Replacements in an antibody Fv modelled against a DUF4326 protein

The target was a DUF4326 domain-containing protein from Actinomycetes, possibly a single domain of the full protein. The site consisted mostly of loops, mixing positively charged side chains with aromatic ones and proline. No experimental measurements were used, so all structures and binding effects here are computational predictions.

Target sequence: MTGEARTPRRVRVTWRHKGGRQPSGVVYVGRPTRWGNPYPVQTYGLNEALRRFREHLRARPDLVADAREVLTGYDLACYCPEGQPCHADEWLTLLNTSQVG

Starting Fv: VH: QVQLVQSGAEVKETGESLNISCKVSGNSSLNYFISWVRQMPGNGLEWMGRILPFDSYANYRPSFQGHVTISADKSTSTAYLQWRSLKASDTAMYYCARFAFAVEEEEDDDDDSDIWGQGTMVTVSS VL: EIVMTQSPLTLPVTPGAPASISCRSSQSLVDEYGPIRLDWYLQKPGQSPQLLIYLISDRDSGVPDRFSGSGSGTDFTLKISRVEAEDVGVYYCMQDTDHIDFGQGTRLEIK

Modelled complex:
Amino acid sequence: MTGEARTPRRVRVTWRHKGGRQPSGVVYVGRPTRWGNPYPVQTYGLNEALRRFREHLRARPDLVADAREVLTGYDLACYCPEGQPCHADEWLTLLNTSQVG
Amino acid sequence: QVQLVQSGAEVKETGESLNISCKVSGNSSLNYFISWVRQMPGNGLEWMGRILPFDSYANYRPSFQGHVTISADKSTSTAYLQWRSLKASDTAMYYCARFAFAVEEEEDDDDDSDIWGQGTMVTVSS
Amino acid sequence: EIVMTQSPLTLPVTPGAPASISCRSSQSLVDEYGPIRLDWYLQKPGQSPQLLIYLISDRDSGVPDRFSGSGSGTDFTLKISRVEAEDVGVYYCMQDTDHIDFGQGTRLEIK
Repeated sequence: MTGEARTPRRVRVTWRHKGGRQPSGVVYVGRPTRWGNPYPVQTYGLNEALRRFREHLRARPDLVADAREVLTGYDLACYCPEGQPCHADEWLTLLNTSQVG
Repeated sequence: QVQLVQSGAEVKETGESLNISCKVSGNSSLNYFISWVRQMPGNGLEWMGRILPFDSYANYRPSFQGHVTISADKSTSTAYLQWRSLKASDTAMYYCARFAFAVEEEEDDDDDSDIWGQGTMVTVSS
Repeated sequence: EIVMTQSPLTLPVTPGAPASISCRSSQSLVDEYGPIRLDWYLQKPGQSPQLLIYLISDRDSGVPDRFSGSGSGTDFTLKISRVEAEDVGVYYCMQDTDHIDFGQGTRLEIK
């Protein structure tokens, strides 16, 4: 264990039951949350949806700053299948990357 | 038990401001959306918008954007619906509701997980 | 915004008879890899709405098994196999994606 006790990771949401609670230390980042990809895969296809999402994050440094305050340290949950690229991976890349201060 | 308890009925005049509240009573996660739903007299249910108290993120049905403000105070577990200037057409029953969404498979079997408030009747005279 | 269209809008039913309510969405409710969030609510006279069916076909706790939901894509149905007097009220379908949209409601009446 280094100076980082645990690196936040992507968690697949497979929950189908009404009324449960999200696990402690996990935040759902899919639509309709503010962290969701506004470009649905169903409309744009996977590659284009992710390309547009990366541009969305670059155009919104205010959103990224808020995400660093709110999401840092949490595992990020989405419905995407394991092994499939997903907007949550983009968030994890940004949030786990050191900033030059 | 988790409950949504709304503020009391209001009788107002056109042009007045109003703030009605929805308090989550009991121990509940801040990580659930609280929605506001309007029901005009004799009409159906109309979703106005929602807020996630965890990060105070609100989104609105476009027709309500700019007319009302949805906010939350997470220290008191209370959501608010606010008007700067009431119109006669704002006369309606207003509900707050917590709708279930994706949860983990090993959930707590809590009978109160899909919860509606009792409603707040707002009457606006012209 | 997704328009949810219910039919019929008024449904008079003889006690003990079956009832069926249709709900049609203006576009597919499939939302990426998540479940289709199509729910049914009942608002009894003078009460707040209460959940009956969630995720198309799952009954909420305490809901009698005479209530059932089905459907896919844009076309959804609530059925009551045998209507009882306590079933009177207004039934709403609801979808939950980017926004929440209710159908206009179906008033079930005993004749």

Binder residues are marked HC (heavy chain) or LC (light chain) and numbered sequentially along each chain, while unmarked residues belong to the target. Each design was compared with the parent sequence, the best one up to that point.

1. What HC S113R + LC P35I produced was essentially unaltered predicted binding. LC I35 lay against Y79 as the proline had, and HC R113 only grazed K18. The salt bridge from LC D31 to R31 disappeared, while HC D112 gained contact with G20. The parent sequence was kept.

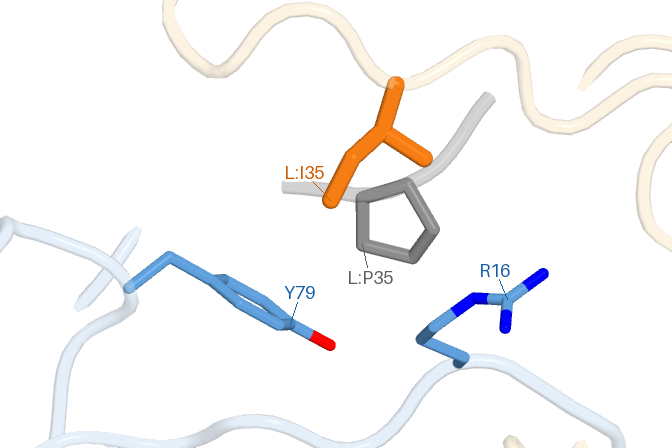
LC P35I is shown with R16 and Y79, with the old side chain gray, the new one orange and target residues blue, as in all close-ups. Throughout, dashed lines are the polar contacts of just the one model drawn; the text counts only contacts that most of the models share.

2. HC F33I + R50N + S113D gave a large loss of predicted affinity and was dropped. In the parent sequence, HC F33 in CDR-H1 covered P32 and T33, and HC R50 also touched P32. Shortening both may have removed support for this loop, but the design could not be placed reliably, so its contacts were unknown.

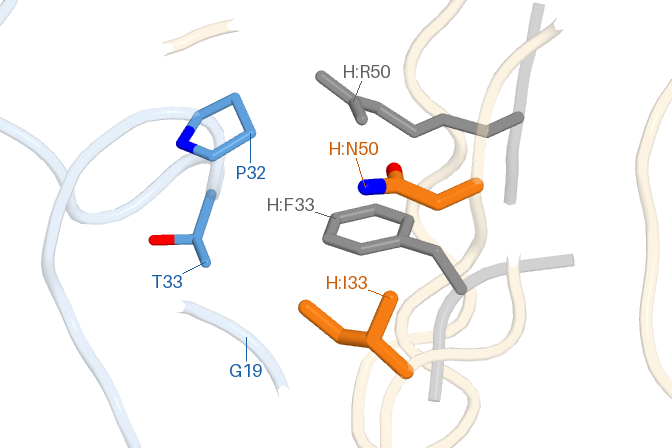
HC F33I + R50N is shown with G19, P32 and T33.

3. The design HC Y57D + LC E32I + D60Q was likely to bind far less avidly than the parent sequence and was discarded. No dependable complex emerged. The original residues had supplied a ring against T33 and R34, hydrogen bonds at V41 and Q42, and a salt bridge to K18, respectively. Any of these could have mattered.

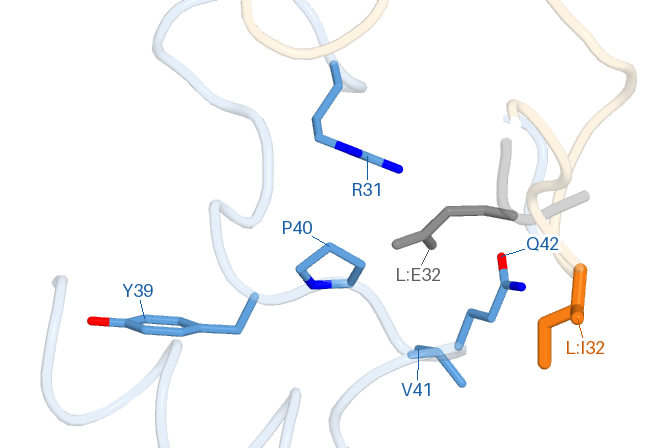
LC E32I is shown with R31, Y39, P40, V41 and Q42.

4. With HC D114E + LC Y33L installed, the Fv was predicted to be an equivalent binder, and the parent sequence stayed. LC Y33 in CDR-L1 had rested on Y79, C80 and P81 and hydrogen-bonded to Q84, whereas leucine hardly reached this patch. HC E114 remained marginal to K18. New contacts with P23 and H17 elsewhere may have compensated.

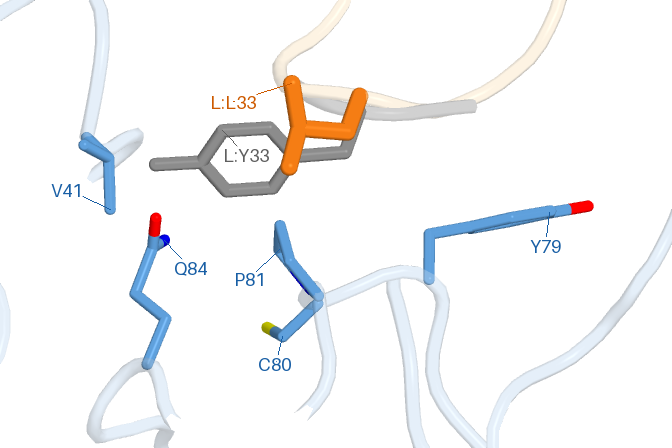
LC Y33L is shown with V41, Y79, C80, P81 and Q84.

5. HC F33E + N59V + E107T produced weaker predicted binding and was not retained. HC E33 formed a salt bridge with R31 and still touched P32, but lost T33. The binder shifted, separating HC R50 from P32 and HC F54 from V70. Neither of the other new residues held a contact. The charge pair apparently could not make up for the lost packing.

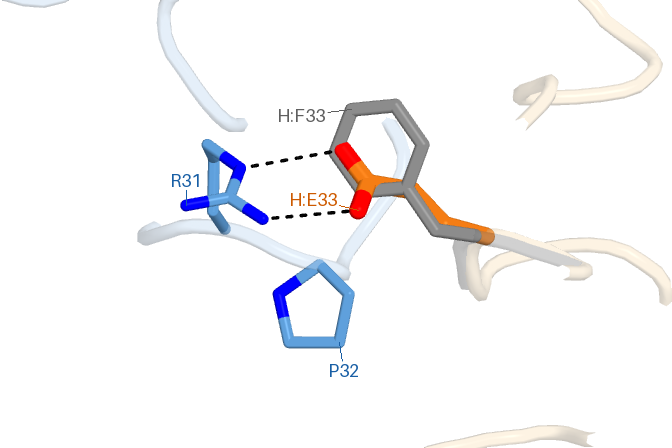
HC F33E is shown with R31 and P32, with the old binder laid onto the new pose.

6. For LC R37P + Y54K, predicted affinity was on a par with the parent sequence, which remained. LC position 37 had no lasting contact either way. Framework residue LC Y54 had leaned on K18, while lysine put a like charge near R16, and the bridge from LC D60 to K18 vanished. The contacts did not explain why this cost so little.

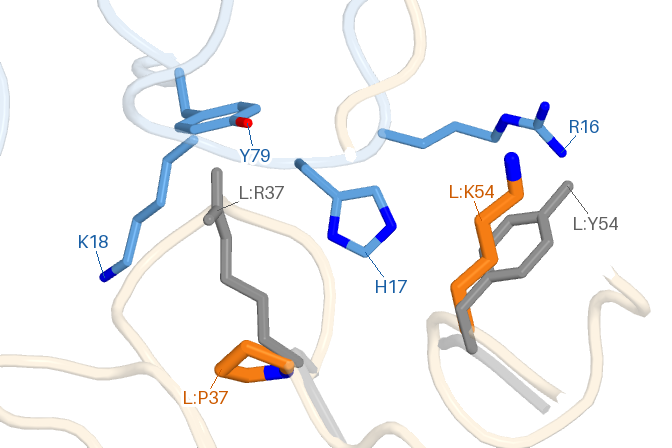
LC R37P + Y54K is shown with R16, H17, K18 and Y79.

7. HC N31Y + D55M was expected to bind much less avidly than the parent sequence and was set aside. HC N31 had hydrogen-bonded to Q22, and HC D55 had sat against R34. Larger, less polar side chains may have fitted poorly, though the modelled placement was too uncertain to tell.

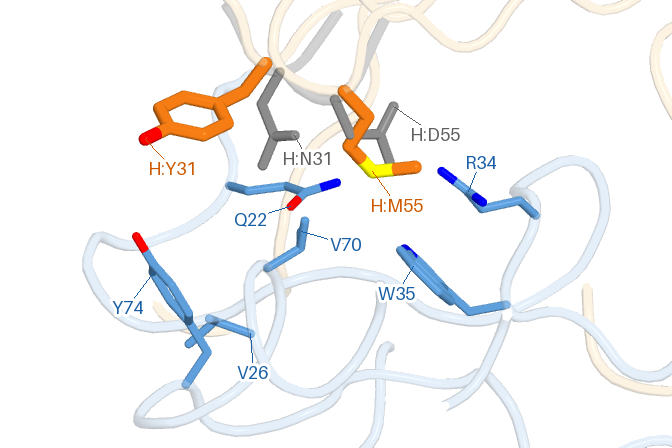
HC N31Y + D55M is shown with Q22, V26, R34, W35, V70 and Y74, with the variant laid onto the earlier design's pose.

8. Installing HC R50Q + E107D gave a computed binder equivalent to the parent sequence, which was kept. Glutamine only brushed P32, suggesting that the arginine's contact was dispensable. HC D107 reached the G20 backbone with a hydrogen bond that glutamate had lacked, while LC L51 and LC Y54 left K18.

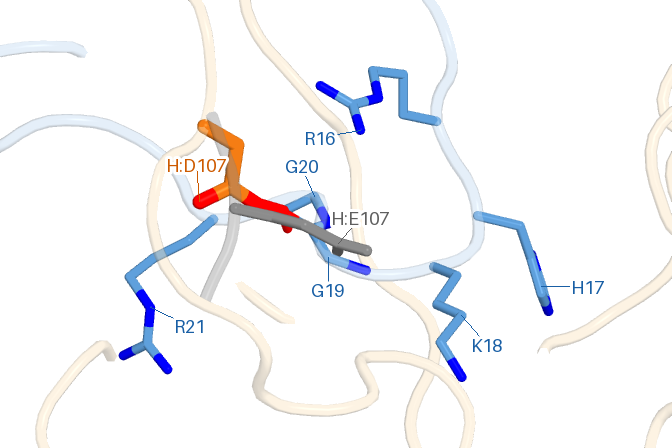
HC E107D is shown with R16, H17, K18, G19, G20 and R21.

9. What HC A102I + LC E32D produced was tighter predicted binding, and this design became the parent sequence. In CDR-H3, alanine had touched W15, and the larger isoleucine extended to H17 and K18. The shorter LC D32 still hydrogen-bonded at V41 and Q42 while adding contact with P40 and a salt bridge to R31. Either replacement, or both, could have been responsible.

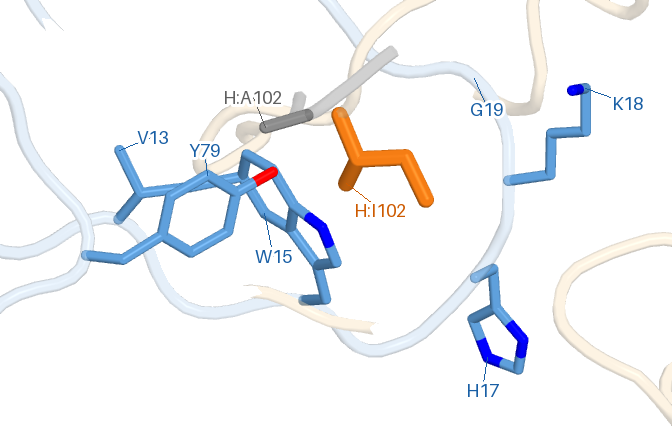
HC A102I is shown with V13, W15, H17, K18, G19 and Y79.

10. HC D114V + LC D31Y + G34R brought a predicted affinity gain and was carried forward. LC Y31 traded a salt bridge with R31 for ring packing against R31 and P32, while LC D32 kept its own bridge. LC R34 lay along Y79, which glycine had scarcely reached. HC V114 gave up a bridge to K18. Added packing plausibly outweighed the lost charge pairs.

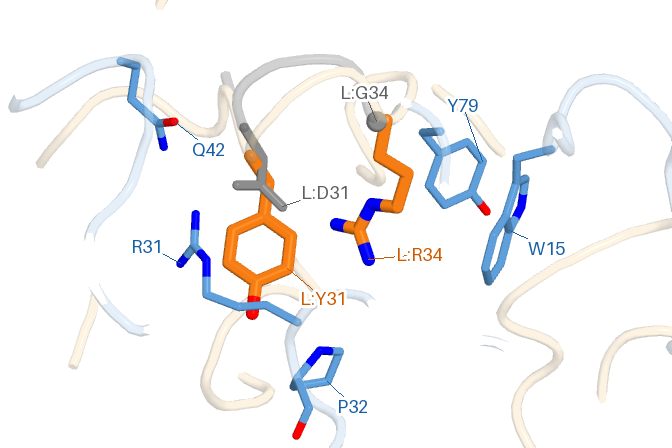
LC D31Y + G34R is shown with W15, R31, P32, Q42 and Y79.

11. HC V103I + LC Y31R + Y33R was likely to bind far less avidly than the parent sequence and was rejected. HC I103 met R16, G19 and G20, where valine had skimmed T14 and W15. LC R31 withdrew from R31 and P32, and LC R33 kept only P81 and Q84 of the tyrosine's patch. LC D32 also lost its salt bridge. Lost rings and extra positive charge near R31 were plausible causes.

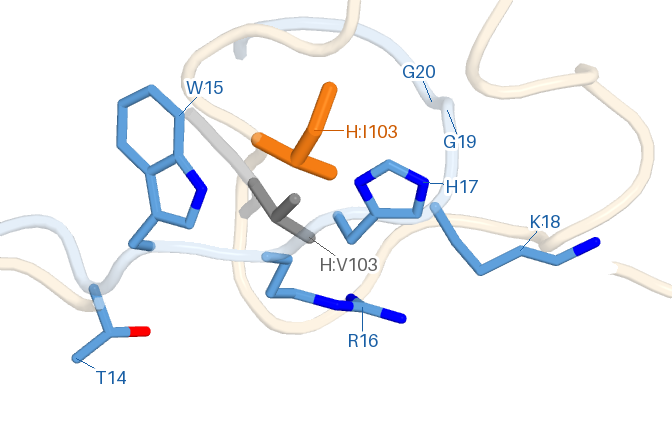
HC V103I is shown with T14, W15, R16, H17, K18, G19 and G20.

12. With HC F54Y + Y57D + LC S61H installed, the Fv was a predicted inferior binder, so the parent sequence stood. In CDR-H2, HC Y54 kept V27 and V70 but lost Y74, and HC D57 kept R34 but lost T33. LC position 61 stayed peripheral to K18. The added hydroxyl may have suited the largely nonpolar patch poorly, though it was not tested alone.

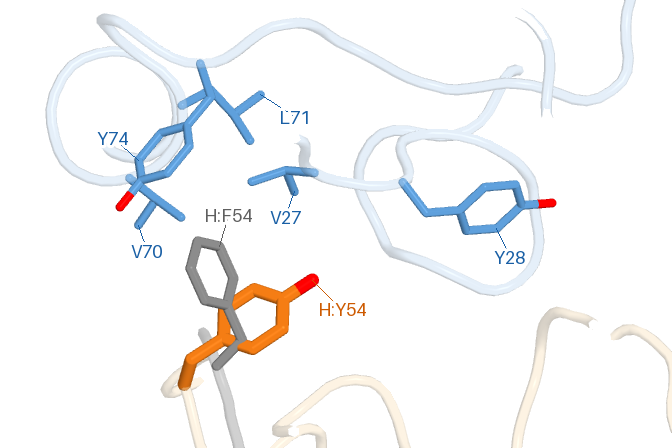
HC F54Y is shown with V27, Y28, V70, L71 and Y74.

13. HC L52F + F101I produced tighter predicted binding and became the parent sequence. Leucine had only grazed T33, whereas HC F52 spanned T33 and V27. HC I101 preserved the contact with Y28 and the backbone hydrogen bond to Y79. HC L30 now reached Y74, and HC N31 engaged V26 and V27. A closer fit along this strand probably outweighed the hydrogen bonds lost from HC Y32 to G20 and R21.

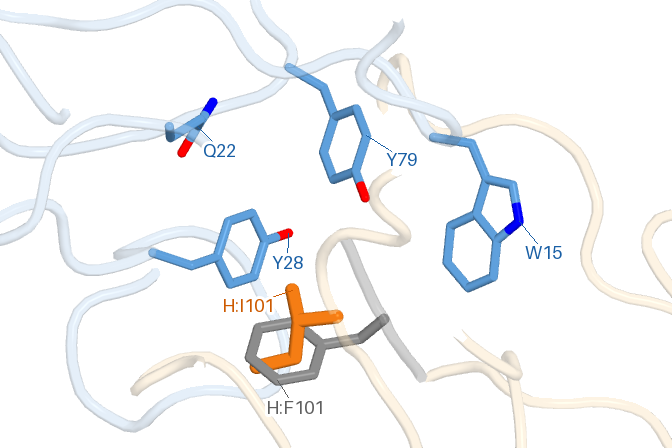
HC F101I is shown with W15, Q22, Y28 and Y79.

14. LC D32S + R34N left predicted affinity about level, and the parent sequence was retained. Serine lost the salt bridge to R31 but kept the backbone hydrogen bond to Q42. Asparagine stayed against Y79 and added hydrogen bonds to Y28 and the R31 backbone, perhaps balancing the loss.

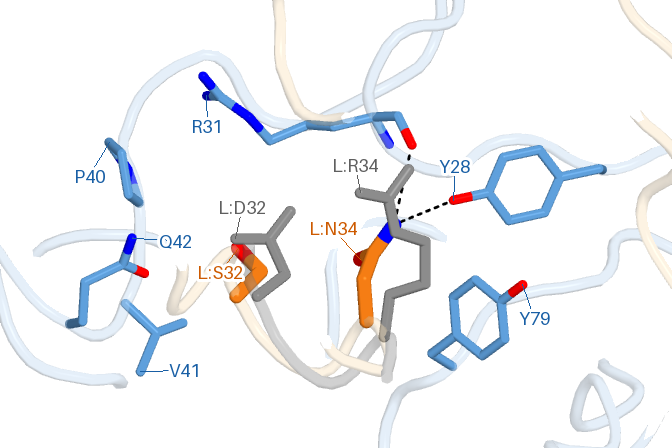
LC D32S + R34N is shown with Y28, R31, P40, V41, Q42 and Y79.

15. HC E105I + S113E was expected to bind about as well as the parent sequence and was not adopted. Isoleucine abandoned the glutamate's salt bridge with R16, and HC E113 lost the serine's faint contact with W15. That bridge seemed to contribute little, as is common for solvent-exposed charge pairs.

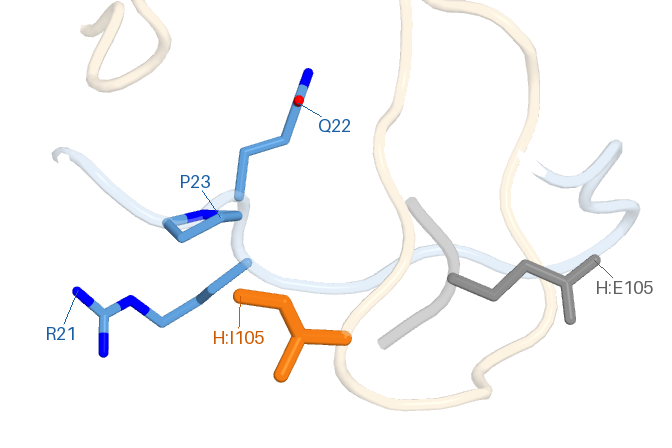
HC E105I is shown with R21, Q22 and P23, with the old binder laid onto the new pose.

16. With HC F33W + F54Y + LC T97S installed, the Fv was predicted to be a far inferior binder and was dropped. Tryptophan added Y28 to the contacts with P32 and T33. HC Y54 hydrogen-bonded to the V70 backbone but again lost Y74, and LC position 97 still just brushed P32. HC F52 left V27, suggesting that the bulkier rings disturbed the fit.

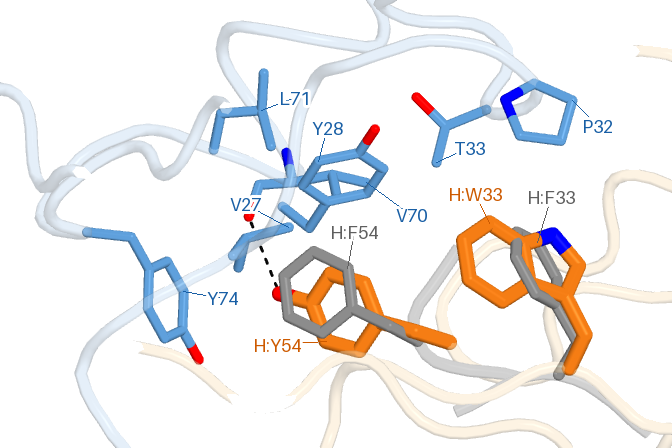
HC F33W + F54Y is shown with V27, Y28, P32, T33, V70, L71 and Y74.

17. What HC E104Q + LC R37K produced was roughly unchanged predicted binding, leaving the parent sequence in place. Glutamine exchanged a salt bridge with R21 for contact with P23, and lysine lay against W15 as arginine had. This charge pair, too, appeared replaceable.

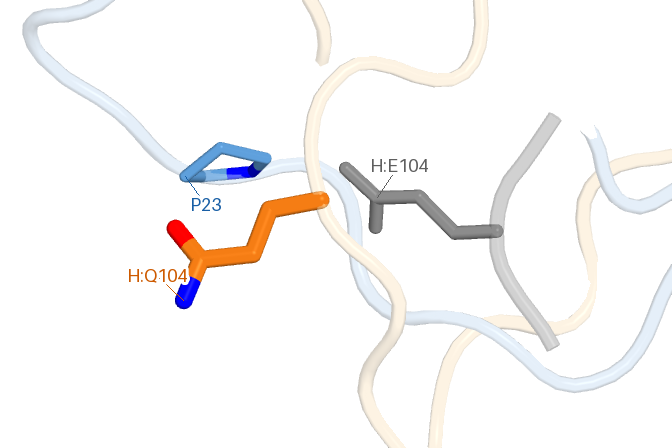
HC E104Q is shown with P23, with the old binder laid onto the new pose.

The best sequence was design 13, carrying HC L52F + F101I + A102I + D114V and LC D31Y + E32D + G34R. It was predicted to bind far better than the starting Fv, with a confidently modelled interface.

Final Fv: VH: QVQLVQSGAEVKETGESLNISCKVSGNSSLNYFISWVRQMPGNGLEWMGRIFPFDSYANYRPSFQGHVTISADKSTSTAYLQWRSLKASDTAMYYCARFAIIVEEEEDDDDDSVIWGQGTMVTVSS VL: EIVMTQSPLTLPVTPGAPASISCRSSQSLVYDYRPIRLDWYLQKPGQSPQLLIYLISDRDSGVPDRFSGSGSGTDFTLKISRVEAEDVGVYYCMQDTDHIDFGQGTRLEIK

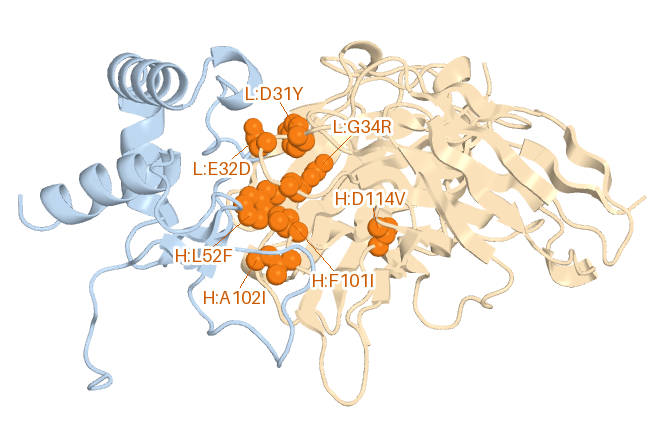
The whole final complex is shown with the target pale blue, the binder pale orange and side chains that differ from the start as orange spheres.

Overall, the predictions favored close nonpolar packing, although replacements always came in groups and individual credit remained an inference. This target preferred phenylalanine at HC 33, 52 and 54, covering P32, T33, V27, V70 and Y74, with tyrosine at HC 57 beside R34 and small polar residues at HC 31 and 55. Isoleucines at HC 101 and 102 suited Y28 and V13. In CDR-L1, the favored arrangement was tyrosine at LC 31 against R31 and P32, aspartate at LC 32 facing R31, and arginine or asparagine at LC 34 against Y79. Tyrosine at LC 33 covered Y79 to P81, though leucine was tolerated earlier.

Individual salt bridges to K18, R16 and R21 seemed expendable. The predictions argued against replacing HC F33, putting tyrosine at HC 54 or aspartate at HC 57, and placing arginines at LC 31 and 33 on this positively charged site.